Editing a minibinder against a bacterial hydrolase

The target is a phospholipase/carboxylesterase/thioesterase domain-containing protein from the Terrabacteria group, and the sequence here may be just one domain of it.

Target sequence: MQFSLQHLSRSPEEASESPPLLILLHGVGSNMYDLFGLAPYLDKRFLILSAQAPNAMQPGSFAWFPILEFQPTDIKIDAEAAEASRLQVIKFIKEAVESYKADPENVYLMGFSQGCIMSMSAMLSEPELLAGVVGMSGRILPEIEPKIADNERLKDFPVLWVHGLNDNVLPISHGRAARDQLTALPVDLTYKEYQMAHEVSGESLHDVAAWLTSQLDDD

Starting minibinder, 86 residues: MKYEIKSREEFDRIVQRLFREHGVTGIRLIAIAFPFAKAREESEDPTVTLPFKKKLFPSEEMRELLVAFARYLAKKEGVELIINDD

Predicted starting complex, target first:
Amino acid sequence: MQFSLQHLSRSPEEASESPPLLILLHGVGSNMYDLFGLAPYLDKRFLILSAQAPNAMQPGSFAWFPILEFQPTDIKIDAEAAEASRLQVIKFIKEAVESYKADPENVYLMGFSQGCIMSMSAMLSEPELLAGVVGMSGRILPEIEPKIADNERLKDFPVLWVHGLNDNVLPISHGRAARDQLTALPVDLTYKEYQMAHEVSGESLHDVAAWLTSQLDDD
Amino acid sequence: MKYEIKSREEFDRIVQRLFREHGVTGIRLIAIAFPFAKAREESEDPTVTLPFKKKLFPSEEMRELLVAFARYLAKKEGVELIINDD
Repeated sequence: MQFSLQHLSRSPEEASESPPLLILLHGVGSNMYDLFGLAPYLDKRFLILSAQAPNAMQPGSFAWFPILEFQPTDIKIDAEAAEASRLQVIKFIKEAVESYKADPENVYLMGFSQGCIMSMSAMLSEPELLAGVVGMSGRILPEIEPKIADNERLKDFPVLWVHGLNDNVLPISHGRAARDQLTALPVDLTYKEYQMAHEVSGESLHDVAAWLTSQLDDD
Repeated sequence: MKYEIKSREEFDRIVQRLFREHGVTGIRLIAIAFPFAKAREESEDPTVTLPFKKKLFPSEEMRELLVAFARYLAKKEGVELIINDD
């Protein structure tokens, strides 16, 4: 099968005919190898895929969508490119479940920065494709608002959001706005703030890994 | 060893090079550093094995820079480092 996104894979260490699936979405200017470095610390039951964003910037550097003007609290983006990438992520999820024979009832996204944006956009619009989402140091695009699924479709959907208090790229105000927006929806939000910048820390990684394991144990 | 870090200045240059030339962010670096601090807490003679198979890196250059980074950390933390390139 041809895949719509380039990706890396880590096979689960536990034998399974239908493994749970975790898809990693990297931030702007990075690539599929960056978040993939976290795979050794994530639950060994997962089939882990690390997807590469479709838009090359420089060799080794990719984006889900271009940023047209960047101020930390006022970011202008190419909205059509962001929408195209949302559809590509949705398509890739379906391709991955079919091709790898993953459990369609246990598919997770974990996204950092621009990858968090894409994870939230996919979840909010097509929650049935997923069993949970981890958002790291991102935001929710205003452009997704007309596409947000009905409350019935979002009821009790597990979301973990982690964010650094000292984030100078996407300030904590973006995380707090996302918290408020998600709290107004019937999702099951876990929200945590950390003493860190635009990054993943040892403490936040531990909590993300534990949250994902708890989702699989509660299944 | 193609690269060996002997000073803080060399460390800073390697980290900057990883970022600028290979798209390596602090996320990848923390993934390498995380087990060192934990191993130190759990053992008097800690050993860390890092899974550095070549297919996990887009280039041998990036891999060798990250090996140098890991060895420097292991020395600073007093941890025995094993690079698993199988």

The site combines a largely helical stretch of the target, from Y33 to Y41, with F112 and the region around V200. Much of this surface is hydrophobic, though it includes the acidic D34 and is bordered by loops of small and polar residues. The structures and binding effects described here are all computed, so treat them as plausible guesses rather than measurements.

1. What does G23A do in a binder loop, where glycine's backbone hydrogen-bonds to target S30? Predicted binding is stronger, and this mutant becomes the reference, the best design so far and the basis for further edits. The hydrogen bond is no longer seen, but alanine brushes target G29, S30, N31, G60 and S61. Its methyl group may fill a small space or stiffen the loop.

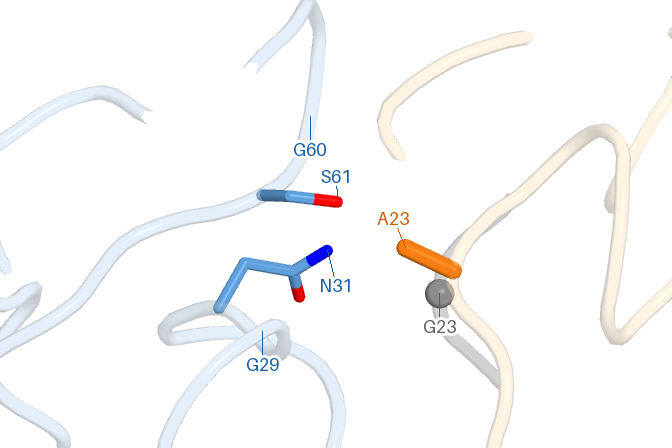
Close-up of G23A, with the old side chain gray, the new one orange, and target G29, N31, G60 and S61 blue. Dashes in these pictures mark polar contacts in a single prediction; the text goes by what most predictions agree on, which may be fewer bonds.

2. How does A31Y fare in the binder's second helix? The alanine rests against target G37 and L38 and makes a backbone hydrogen bond to Y41. Predicted affinity falls sharply, and A31 stays. The mutant cannot be placed reliably on the target, probably because the surfaces meet too closely here to admit a ring.

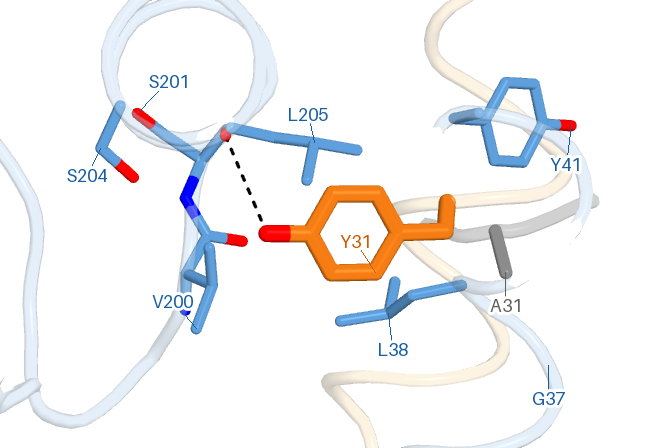
A31Y among target G37, L38, Y41, V200, S201, S204 and L205.

3. What if R28F replaces the arginine on that helix, which lies against target D34 and G37? The edit is predicted to impair binding greatly and is dropped. No dependable complex emerges. Arginine's positive charge plausibly complements D34, something phenylalanine cannot do.

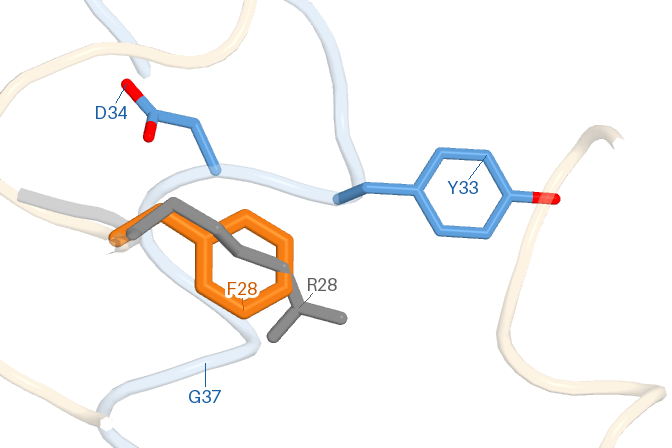
R28F beside target Y33, D34 and G37.

4. Does T25S make a difference? This binder loop threonine sits against target D34 and hydrogen-bonds to it through both backbone and side chain. Predicted binding is weaker, so T25 remains. Serine keeps the hydroxyl, yet the binder's placement becomes uncertain, suggesting that threonine's methyl group adds packing or orients the hydroxyl.

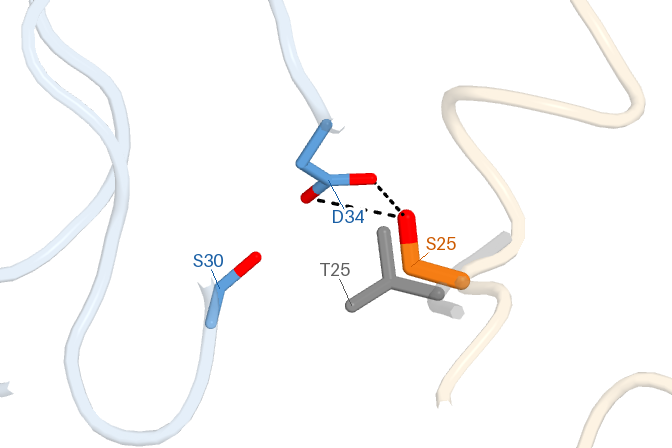
T25S with target S30 and D34.

5. What comes of K55N, at a binder loop lysine that only grazes target L8 and Y33? Predicted affinity rises, and the reference now carries G23A and K55N. Asparagine retains just a faint contact with Y33, so the contacts do not explain the gain. It may suit the loop's shape better.

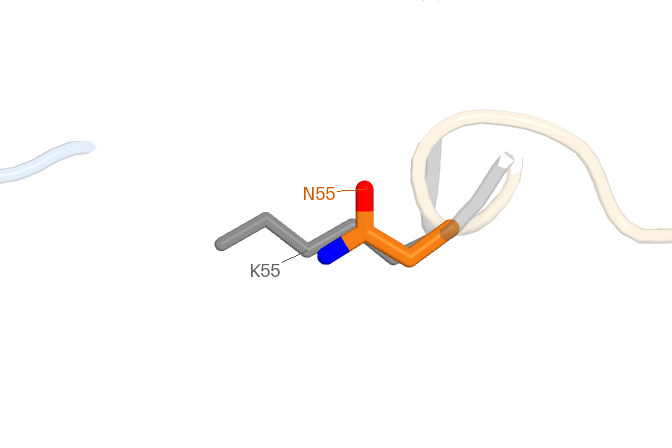
K55N, with no target residue near enough to draw.

6. How does the interface respond to I27K? From the second helix, the binder's isoleucine nestles among target L35, L38, F112 and V200. Predicted binding is far weaker, and the reference stands. The mutant has no trustworthy bound position, likely because burying a charge in this hydrophobic pocket is costly.

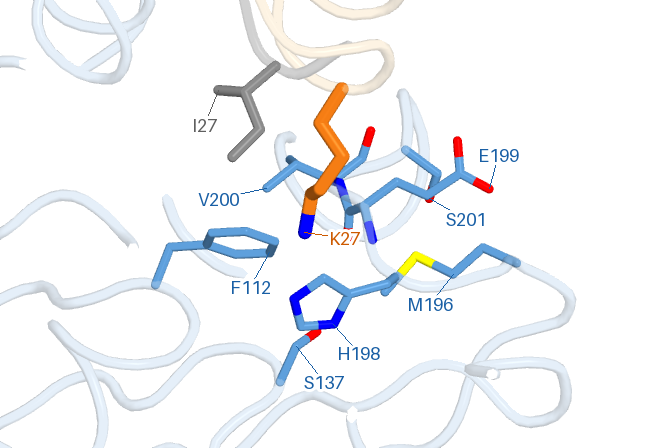
I27K laid onto the earlier design's pose, near target residues including F112, H198, E199 and V200.

7. What about I27L, which offers the same pocket an isomer of isoleucine? Predicted affinity falls steeply, and I27 is kept. Again the complex is unresolved. Leucine is similarly hydrophobic but branches one carbon farther from the backbone, so the pocket appears to select for shape too.

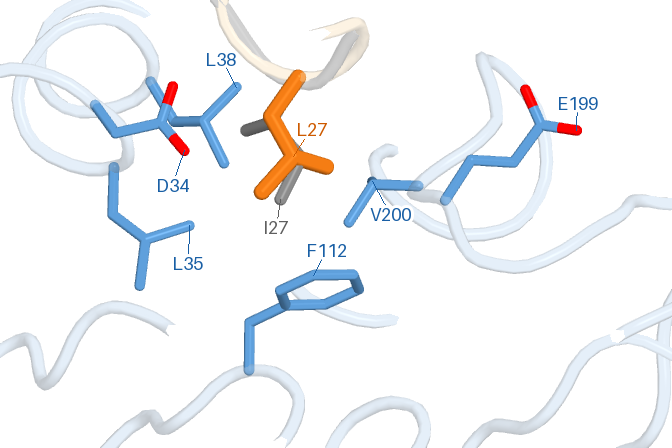
I27L among target D34, L35, L38, F112, E199 and V200.

8. Where does A31F lead? In the current reference, the binder's alanine meets target G37 and keeps its backbone hydrogen bond to Y41. The edit is predicted to impair binding severely and is set aside. As with tyrosine, no reliable arrangement is found, which points to the ring's bulk as the shared problem.

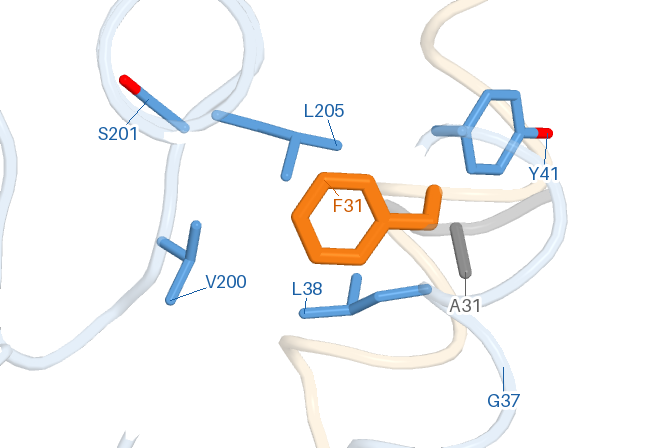
A31F with target G37, L38, Y41, V200, S201 and L205.

9. What happens when R28L puts an aliphatic side chain where the binder's arginine meets target D34 and G37? Predicted binding is much weaker, so arginine stays. The binder's position is left in doubt. Leucine generally suits helices, but presumably cannot replace arginine's reach or charge beside an acidic residue.

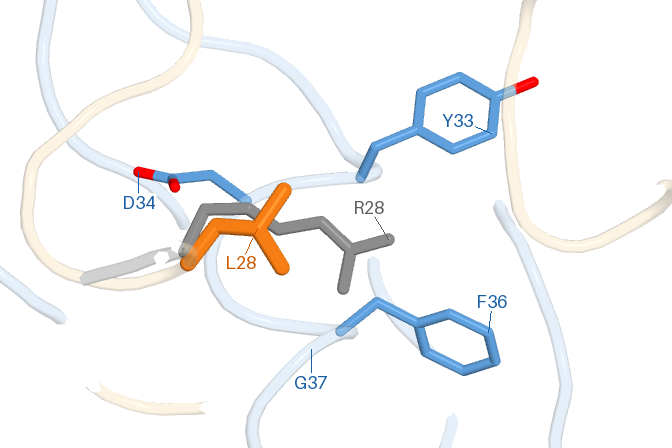
R28L next to target Y33, D34, F36 and G37.

10. What is the effect of I27A, which shortens the binder side chain lodged among target L35, L38, F112 and V200? Predicted affinity falls a long way, and the edit is discarded. There is no convincing bound structure. A lone methyl group probably leaves most of the pocket empty.

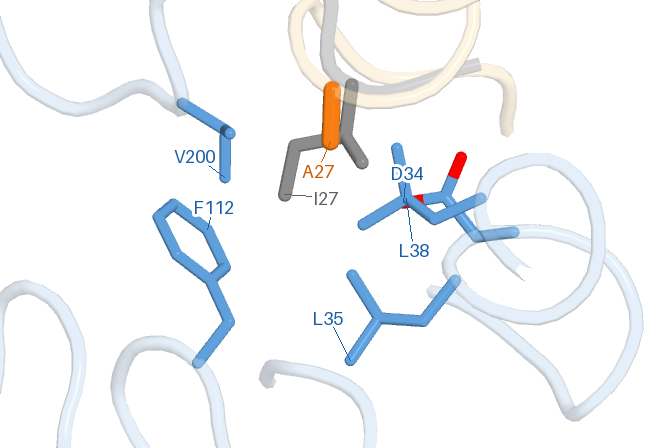
I27A facing target D34, L35, L38, F112 and V200.

11. How does A23E compare with the binder alanine that lightly touches target G29, S30, N31, G60 and S61? Predicted binding is far weaker, and A23 remains. The mutant cannot be positioned with confidence. A space that accepts glycine and favors alanine may be too tight for glutamate, or unsuited to its charge.

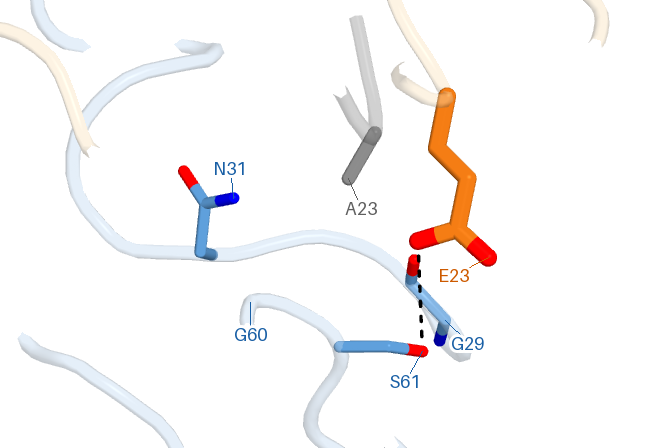
A23E beside target G29, N31, G60 and S61.

12. Does I30G matter, given that this isoleucine on the binder's second helix only skims target V200, S201 and G202? It is predicted to impair binding greatly, leaving the reference unchanged. No clear binding arrangement survives. Glycine removes the hydrophobic side chain and tends to destabilize helices, and either effect could contribute.

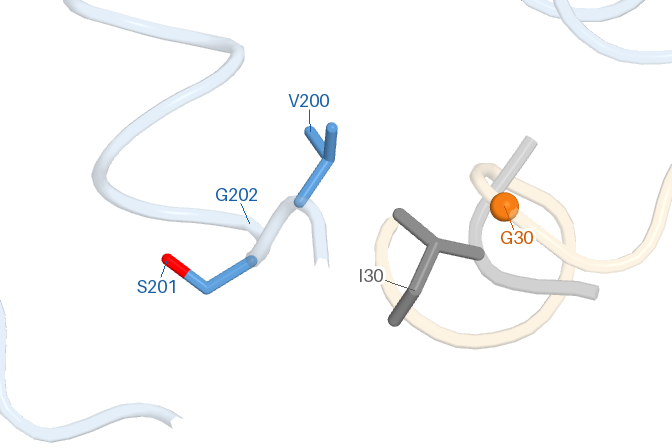
I30G laid onto the earlier design's pose, with target V200, S201 and G202.

13. What does R28I do at the binder's contact with target D34 and G37? Predicted affinity falls sharply, and the edit is not kept. The complex is uncertain, as with phenylalanine and leucine. These differently shaped hydrophobic residues fare alike, strengthening the inference that arginine's charge or long polar side chain matters.

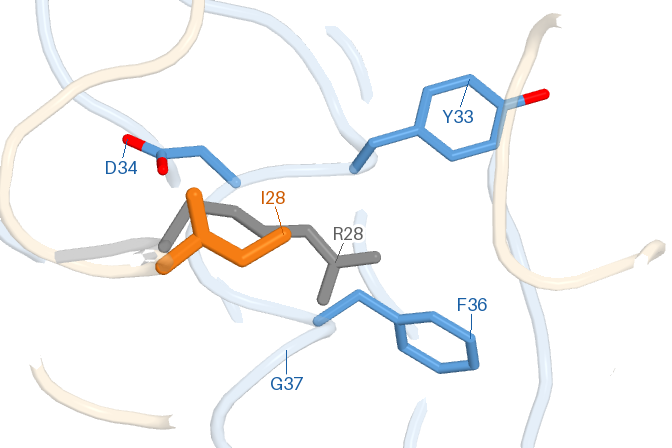
R28I near target Y33, D34, F36 and G37.

14. What follows from P51L in the binder's first strand, where proline leans on target P40? Predicted binding is weaker, so P51 stays. Leucine finds no consistent target contact, the binder shifts, and its A31 loses its packing against target G37. Proline's compact, rigid ring may help seat the wider interface.

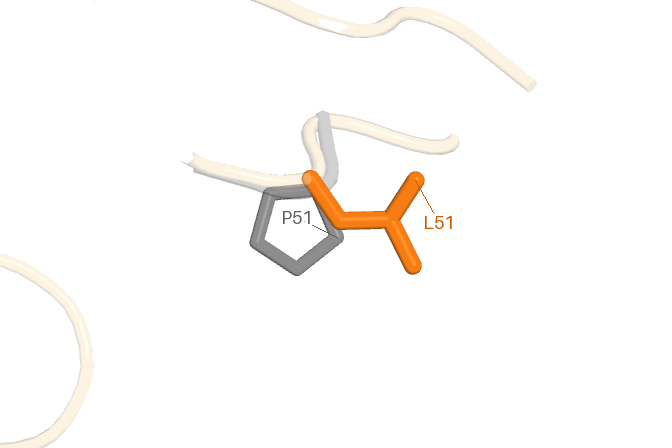
P51L with the old binder laid onto the new pose and no target residue near enough to draw.

15. How does F57Q play out at a binder loop phenylalanine that just brushes target Y33? Predicted binding is much weaker, and F57 is retained. The mutant lacks a reliable placement. So light a contact hardly explains the loss, and the ring may instead support the binder's own structure.

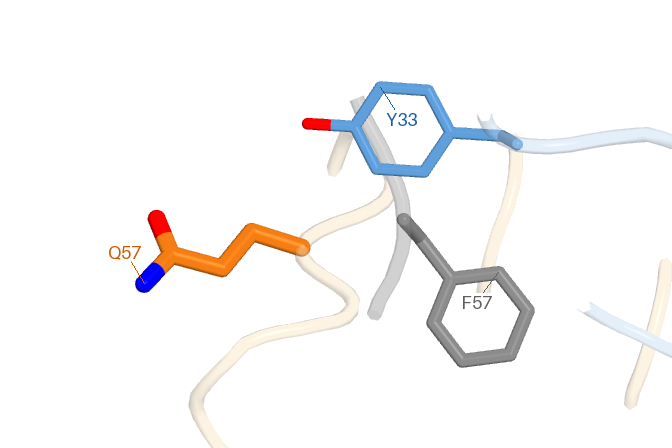
F57Q laid onto the earlier design's pose, with target Y33.

16. What does R28F do now that the reference includes K55N? The binder's arginine still lies against target D34 and G37. Predicted affinity again falls steeply, and the edit is rejected. With no dependable complex in either background, the apparent need for arginine seems unaffected by the loop edit.

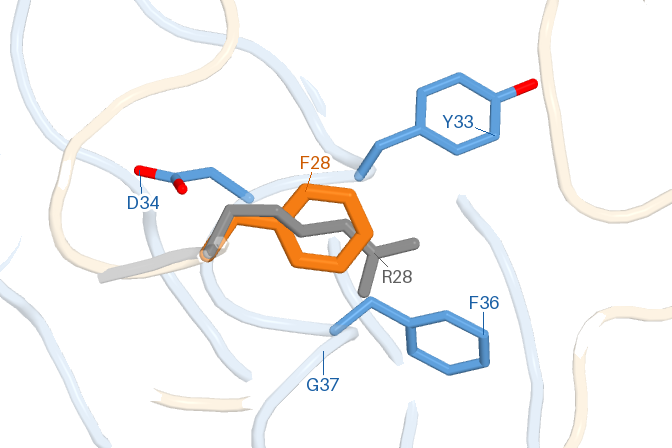
R28F alongside target Y33, D34, F36 and G37.

17. What about I30L, at the binder isoleucine that grazes target V200, S201 and G202? The edit is predicted to improve binding greatly and joins the reference. Leucine settles against target V200 and S201 and reaches L205. Its branching probably allows closer packing than isoleucine achieves, and it favors helices more than either isoleucine or glycine.

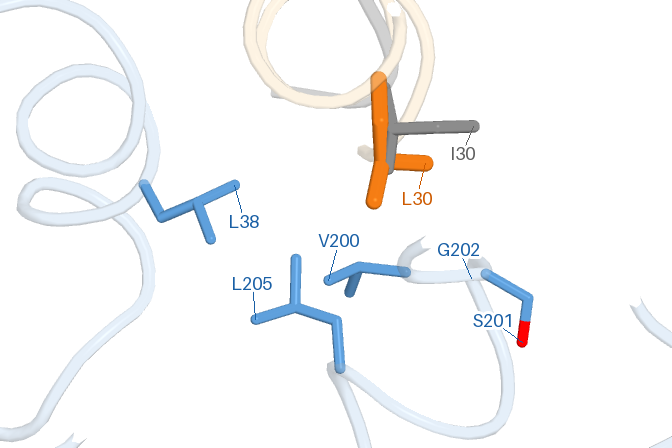
I30L among target L38, V200, S201, G202 and L205.

18. How does F34E affect the binder's second helix, where phenylalanine presses against target Y41, G202 and L205? Predicted binding is far weaker, and F34 stays. No credible bound arrangement results. Glutamate likely sacrifices the ring's packing while bringing a charge to a mostly nonpolar patch.

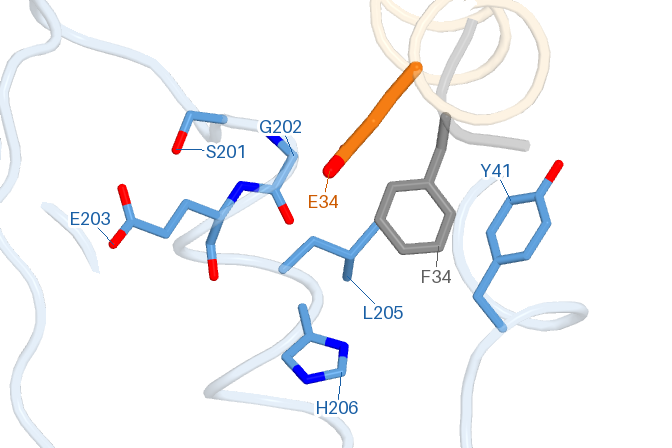
F34E laid onto the earlier design's pose, with target Y41, S201, G202, E203, L205 and H206.

The best design overall carries G23A, K55N and I30L. Its predicted binding is far stronger than that of the starting design, and its interface is modelled with confidence.

Final sequence: MKYEIKSREEFDRIVQRLFREHAVTGIRLLAIAFPFAKAREESEDPTVTLPFKKNLFPSEEMRELLVAFARYLAKKEGVELIINDD

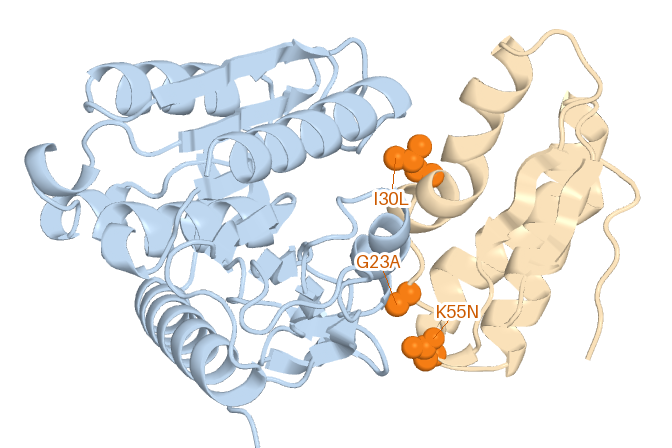
The whole final complex, with the target pale blue, the binder pale orange, and side chains that differ from the start as orange spheres.

For this target, the predictions favor an interface built around the binder's second helix. They call for isoleucine at 27 in the pocket of target L35, L38, F112 and V200, leucine at 30 against target V200, S201 and L205, and phenylalanine at 34 against target Y41, G202 and L205. Position 31 does best as a small alanine beside target G37. Shape matters, since the same isoleucine-to-leucine edit has opposite predicted effects at 27 and 30.

Target D34 is best served by the binder's hydrogen-bonding T25 and positively charged R28. Around the edges, the predictions favor alanine at binder position 23, proline at 51, asparagine at 55 and phenylalanine at 57. Binder P35, L56 and P58 also rest on target Y41, F36 and Y33 respectively, though alternatives there are untested.

The changes to avoid, by these predictions, are rings at 31, hydrophobic replacements at 28, glutamate at 23 or 34, and a charged, shorter or differently branched side chain at 27. Glycine at 30 and glutamine at 57 are also disfavored, a warning that a side chain making little contact with the target may still be needed.